# Mutating a nanobody against a Flavobacteriaceae protein

The target is a bacteriophage CI repressor helix-turn-helix domain-containing protein from Flavobacteriaceae.

Target sequence, possibly a single domain: MSTILTVFGLIAQNEGITISALEKQIGASKGVLSRALKNKTDIQTKWLAALVENYPNYNPSWILMGKGPMFKPQTPDDLHPIAEDSSEYQLREKITVLEERIAALKEANEALKESNATLKELKLFLEKRISDLEGE

Starting nanobody, numbered sequentially: QVQLQESGGGLVQPGGSLRLSCAASGDIEFVDNLGWYRQSPGKQRELVATIINDEIQLHVYSVKGRFTISRENAKNAWYLQMNSLKPEDTGVYYCHAVLQRGLRSWGQGTQVTVSS

Computed backbone of the complex, before any changes:
């Protein structure tokens, strides 16, 4: 299996998503990555470009050649605070969006936990009712 | 819910081998992807190897050729065979599963120490 093809699977696993979800994230038609991974076939270079664009925290040398760390080096935030006002503004906007997404995911996770707890209680109730009816 | 339990960690000399095991129980039919992560002292937990779509084995480059992930479906278990171990492989190794809807399940971890 090619080094490039392997990277798509590794990134999907590290992001906690399925290959189908990764296809959707990068704008690929369903099955493009899944079939390539299963059949060990080449993919179009446009999907590599889309991967890098959608996951910019990953190190390009690692993606292309398997060299170096998986993620880009973190940059100290105070070494060169030169005329980057527009860049800092863009980063602050991204942080705000990500914080909102985290909050929404946490709220959804709590709702799912409550729903699972309710379904578990209902399951136990129904199992007891079935047992009672079978004993009659 | 999926419960994961690791075993097989220990102390080993450089160049030695270990085989880690992960036993899964619960709603295992909902597991989409499975794998192994490790955490070295003072570092973040990092991916080591994975099996995706129940059949495609992938390894990060730092362990490729030395580690092999495998799965035994009849026992609901997967393994990490670690050969040619190096001191930099020292850390806590975690069994990991990605469930449907992107939920993650983790084992409690098993210590691997590679030292003279």
């Amino acid at each position: 299996m090619s080094t490039i093809l392997t990277v798509f699977g590794l990134i999907a696993q590290n992001e906690g998503i399925t290959i189908s979800a990764l296809e959707k994230q990068i704008g690929a038609s369903k099955g493009v990555l899944s079939r390539a991974l299963k059949n060990k076939t080449d993919i179009q270079t446009k999907w590599l470009a889309a991967l890098v664009e959608n996951y910019p925290n990953y190190n390009p040398s690692w993606i292309l050649m398997g060299k170096g760390p998986m993620f880009k080096p973190q940059t100290p935030d105070d070494l060169h605070p030169i005329a980057e006002d527009s860049s800092e503004y863009q980063l602050r906007e991204k942080i705000t969006v990500l914080e909102e997404r985290i909050a929404a995911l946490k709220e959804a996770n709590e709702a799912l936990k409550e729903s699972n707890a309710t379904l578990k209680e209902l399951k136990l109730f129904l199992e007891k009712r079935i047992s009672d009816l079978e004993g009659e | 819910q999926v419960q994961l339990q690791e075993s097989g960690g220990g102390l080993v000399q450089p160049g030695g081998s270990l085989r880690l095991s992960c036993a899964a129980s619960g709603d295992i039919e909902f597991v989409d992807n499975l794998g192994w992560y490790r955490q070295s002292p003072g570092k973040q937990r990092e991916l080591v190897a994975t099996i995706i779509n129940d059949e495609i084995q992938l390894h990060v480059y730092s362990v490729k050729g030395r580690f092999t992930i495998s799965r035994e479906n009849a026992k609901n278990a997967w393994y990490l065979q670690m050969n040619s171990l190096k001191p930099e492989d020292t850390g806590v190794y975690y069994c990991h599963a990605v469930l449907q809807r992107g939920l993650r399940s983790w084992g409690q971890g098993t210590q691997v120490t590679v030292s003279s």

The structures and binding effects described here may be plausible, but all are computed rather than measured.

## Step 1: I52L/I56T/G102N

What does I52L/I56T/G102N do across CDR2 and CDR3? It ranks higher and becomes the running best.

Binder L52 still rests against target I19, while the smaller T56 keeps target M1 but loses L37. Where glycine only grazed target G16, N102 meets I17 and hydrogen-bonds to the T18 backbone. The backbones of binder L34 and G35 also gain hydrogen bonds to target Q13. No single mutation can take the credit.

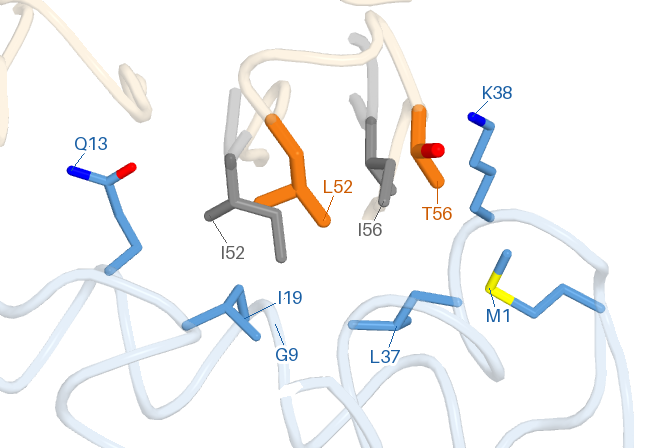
I52L and I56T near target M1, I19 and L37, with old side chains gray, new ones orange and target residues blue. Each close-up shows one of several predicted models, with close polar atoms joined by dashes; a bond that most other predictions lack is treated as absent in the text.

## Step 2: L52F/V98I/R101D

How does L52F/V98I/R101D fare in the same loops? Computed binding goes down, and the mutations are dropped.

F52 adds target G9 to its I19 contact, I98 trades target T18 for Q13, and binder position 101 has no stable partner either way. Binder H96 loses a hydrogen bond to target Q13, so the added bulk may disturb that polar site.

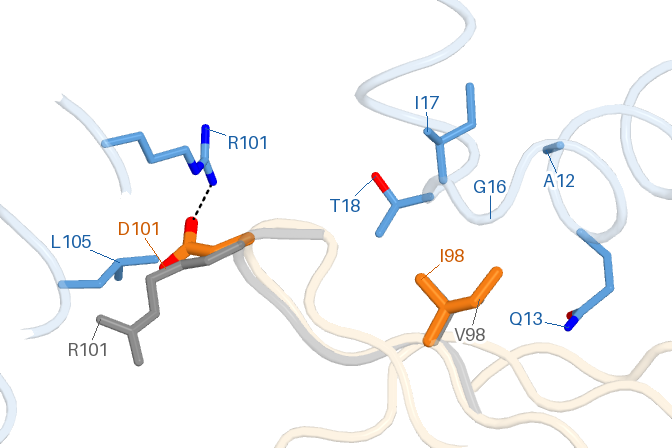
V98I and R101D with target Q13, G16, I17 and T18, the old binder overlaid on the new pose.

## Step 3: D32N

Does D32N, which removes a CDR1 charge, help? It is inferior by the score, so D32 stays.

Aspartate lies against target T18, whereas asparagine only brushes it, and the binder's G35 backbone loses its bond to target Q13. The side chains are similar in size, which suggests that charge or hydrogen-bonding pattern matters.

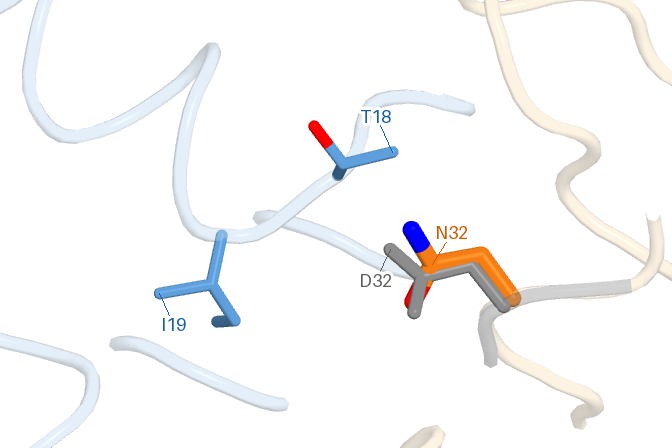
D32N beside target T18 and I19.

## Step 4: T56V

What comes of T56V in CDR2? The variant ranks lower and is set aside.

Threonine touches target M1. Valine swaps its hydroxyl for a methyl, but the variant cannot be placed reliably, so contacts do not explain the loss.

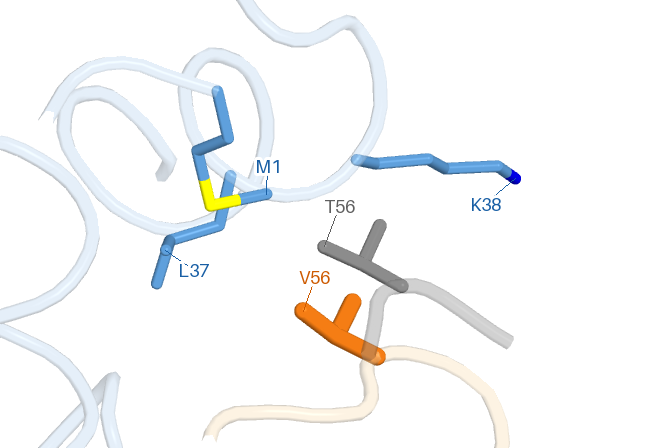
T56V near target M1, L37 and K38.

## Step 5: L34E

Is L34E a useful change to CDR1? It is predicted to be severely damaging and is discarded.

Binder L34 bonds to target Q13 through its backbone. With glutamate, no dependable pose emerges. Replacing a hydrophobic side chain with a charged one may unsettle that stretch of backbone.

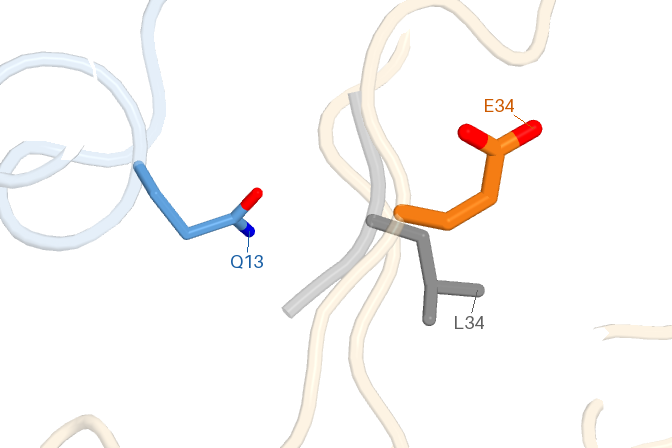
L34E and target Q13, with the variant overlaid on the earlier pose.

## Step 6: G35L/H96D/R101H

What happens with G35L/H96D/R101H, spanning CDR1 and CDR3? Computed binding falls sharply, leaving the running best unchanged.

Binder G35 and H96 both hydrogen-bond to target Q13 beforehand, while binder R101 has no steady contact. The new arrangement is uncertain. Crowding Q13 or removing its histidine partner could each be responsible.

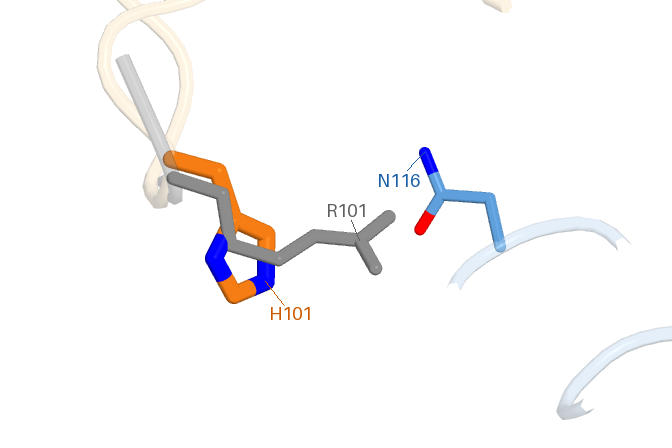
R101H and target N116, with the variant overlaid on the earlier pose.

## Step 7: G35A/L99S

Where does G35A/L99S, in those same loops, land? It ranks lower and is not kept.

A35 presses against target Q13 where glycine made a backbone bond, and S99 loses leucine's faint contact with target T18. The binder shifts. Its N33 trades hydrogen bonds with target Q13 and I17 for a backbone bond to Q13, and its D32 leaves T18. Even a methyl may be awkward at position 35, though L99S could contribute.

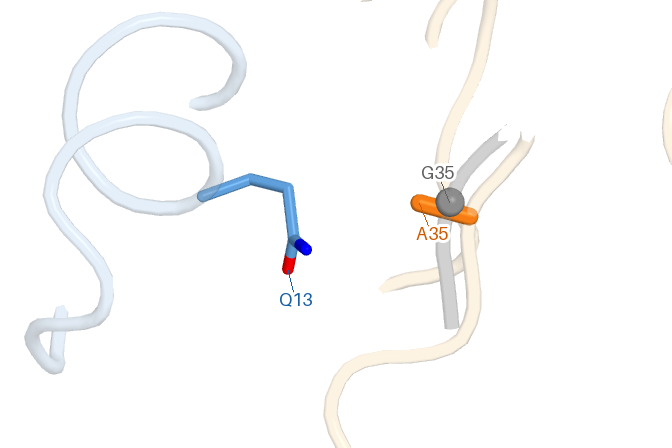
G35A at target Q13, with the old binder overlaid on the new pose.

## Step 8: L58Y

Does CDR2 benefit from L58Y? The mutation is predicted to be damaging, so leucine remains.

Tyrosine keeps leucine's contacts with target M1, T6, G9 and L10 and adds L37, but the pose moves. Accommodating the ring may cost more than the extra contact returns.

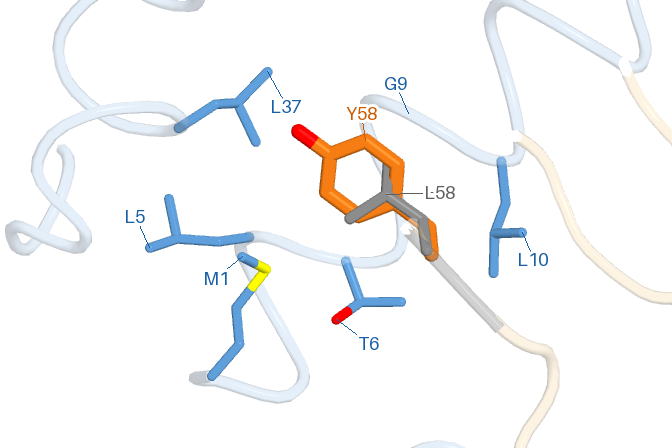
L58Y among target M1, T6, G9, L10 and L37, with the old binder overlaid on the new pose.

## Step 9: D54E

What does D54E, lengthening a CDR2 acid, achieve? It is far inferior by the score and is dropped.

Aspartate only skims target K38, and the glutamate variant has no trustworthy pose. So light a contact does not explain so large a loss.

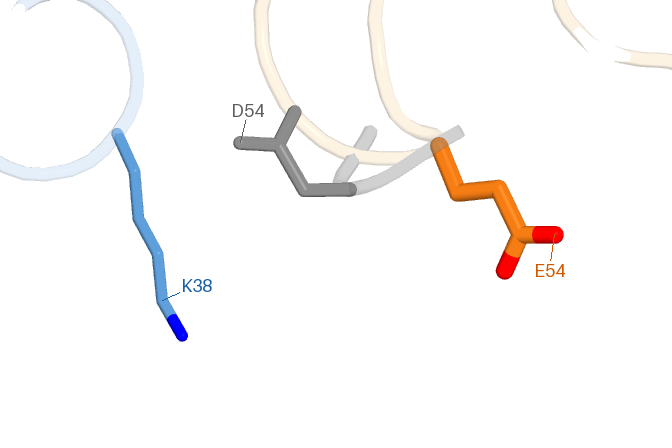
D54E near target K38, with the variant overlaid on the earlier pose.

## Step 10: L34V

How does CDR1 respond to L34V? Computed binding goes up substantially, making this the running best.

The backbone bond to target Q13 is present before and after, so the contacts offer no explanation. Valine favors extended backbone conformations and, unlike glutamate, remains hydrophobic. It may support this segment better than leucine does.

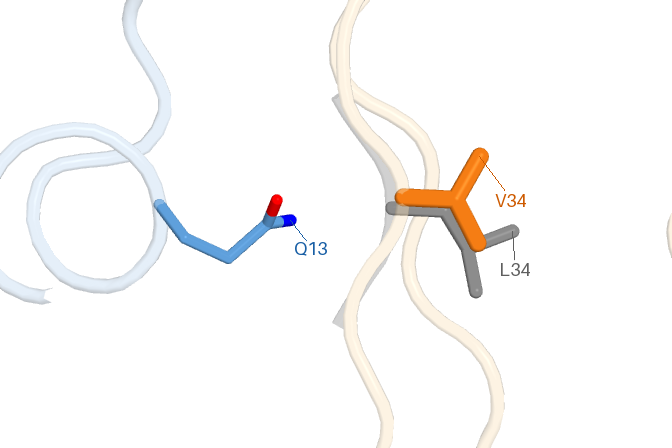
L34V beside target Q13.

## Step 11: G35F/R101H

What follows from G35F/R101H in CDR1 and CDR3? The pair ranks far lower and is discarded.

Binder G35 starts with a backbone bond to target Q13, and binder R101 with no lasting contact. The variant's placement is unreliable. A ring may not fit at position 35, as steps 6 and 7 would suggest, but both large losses there also include R101H.

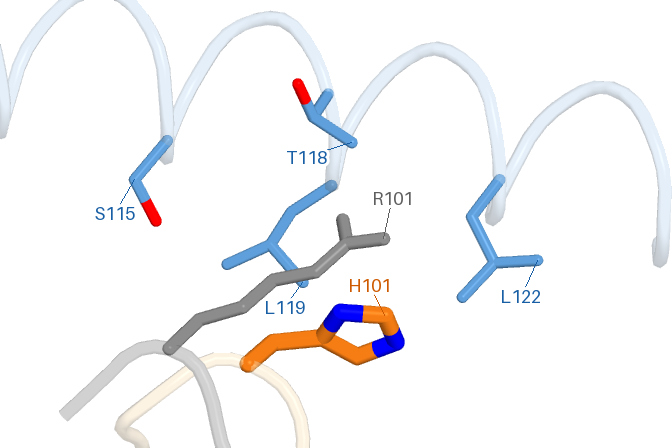
R101H with target S115, T118, L119 and L122, the variant overlaid on the earlier pose.

## Step 12: T50G

What is the effect of T50G in CDR2? It is predicted to be highly damaging, and T50 stays.

Threonine nestles against target L10 and Q13 and hydrogen-bonds to Q13. Glycine hardly reaches Q13, and bonds from binder V34 to target Q13 and binder Y37 to target N14 disappear. Threonine's methyl and hydroxyl seem well matched to this partly nonpolar, partly polar helix surface.

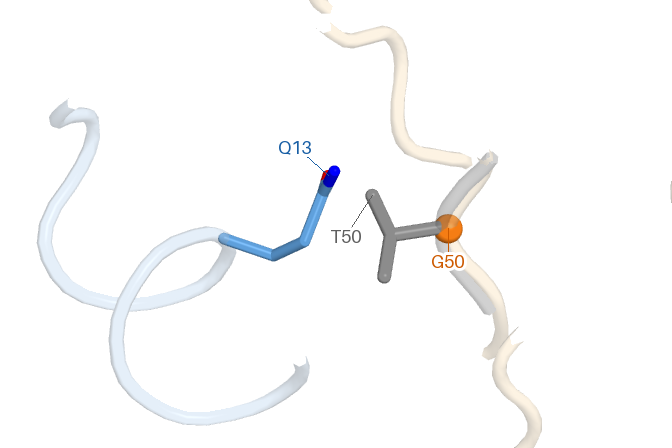
T50G at target Q13, with the old binder overlaid on the new pose.

## Step 13: D32Q/T50E/L103V

How does D32Q/T50E/L103V, one mutation per CDR, compare? Computed binding drops steeply, so none is retained.

Beforehand, binder D32 touches target T18, binder T50 engages L10 and Q13, and binder L103 has no regular partner. The new contacts cannot be assigned confidently. Steps 3 and 12 make the first two mutations plausible suspects.

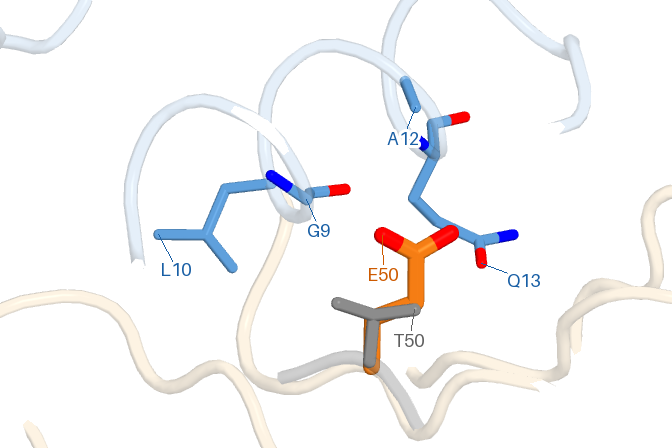
T50E near target G9, L10, A12 and Q13, with the variant overlaid on the earlier pose.

## Step 14: V34M/T56L/R101E

What about V34M/T56L/R101E, also spread over the three CDRs? It is markedly inferior by the score, and the running best stands.

L56 sits more closely against target M1 and L37, and E101 finds target L112. However, the pose shifts, and binder positions 33 and 34 lose hydrogen bonds to target Q13. The added packing apparently cannot compensate.

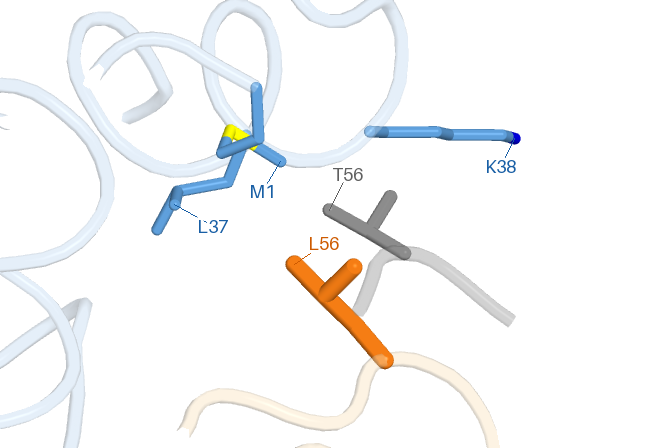
T56L near target M1, L37 and K38.

## Step 15: N53E/R104N

What does N53E/R104N bring to CDR2 and CDR3? It is predicted to be advantageous and becomes the running best.

Binder position 53 has no consistent contact in either form. N104 keeps arginine's contact with target G16 and adds a hydrogen bond to its backbone. The backbones of binder N102 and N104 now bond to target Q90, although binder G35 loses its bond to Q13. A short amide may suit this target loop, but R104N is not tested alone.

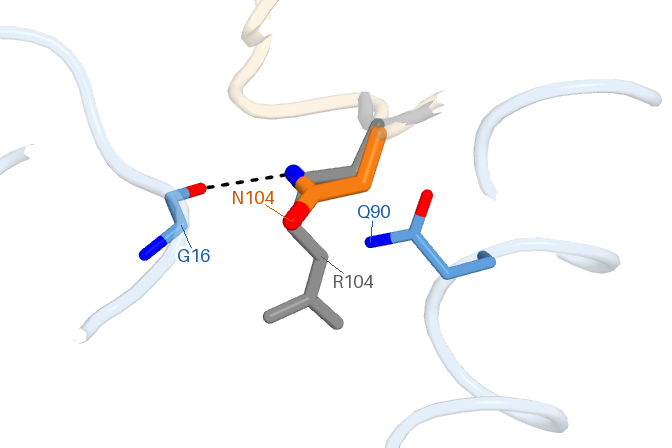
R104N with target G16 and Q90, the old binder overlaid on the new pose.

## The final design

The overall best carries L34V/I52L/N53E/I56T/G102N/R104N. It ranks far higher than the start, and its interface is predicted with confidence.

Final sequence: QVQLQESGGGLVQPGGSLRLSCAASGDIEFVDNVGWYRQSPGKQRELVATILEDETQLHVYSVKGRFTISRENAKNAWYLQMNSLKPEDTGVYYCHAVLQRNLNSWGQGTQVTVSS

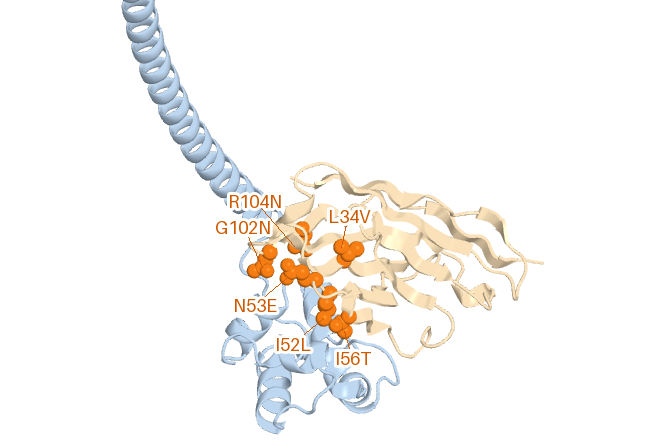
The final complex, with the target pale blue, the binder pale orange and side chains that differ from the start as orange spheres.

## What this target wants

The predictions favor a binder that surrounds target Q13 with hydrogen bonds, here from N33, T50, H96 and the V34 backbone. Valine at 34 and threonine at 50 have direct support from single mutations.

Nearby, they favor aliphatic side chains: binder L47, L52, L58 and V60 cover a patch that includes target L10, I19 and L37. Along the target's G16–T18 loop, binder D32 and V98 supply packing, while the amides N102 and N104 bond to the backbone. The final model also sets binder residues 101–104 against the target's Y89–E100 helical stretch, with salt bridges from binder R101 to target E100 and binder D27 to target R101, though no step isolates their value.

The predictions argue against glutamate at binder position 34 or 54, glycine at 50, asparagine at 32, valine at 56 and tyrosine at 58. Keeping G35 also looks prudent, although its replacements all come with other mutations. Above all, they favor preserving the network around target Q13 over adding bulk for extra contact.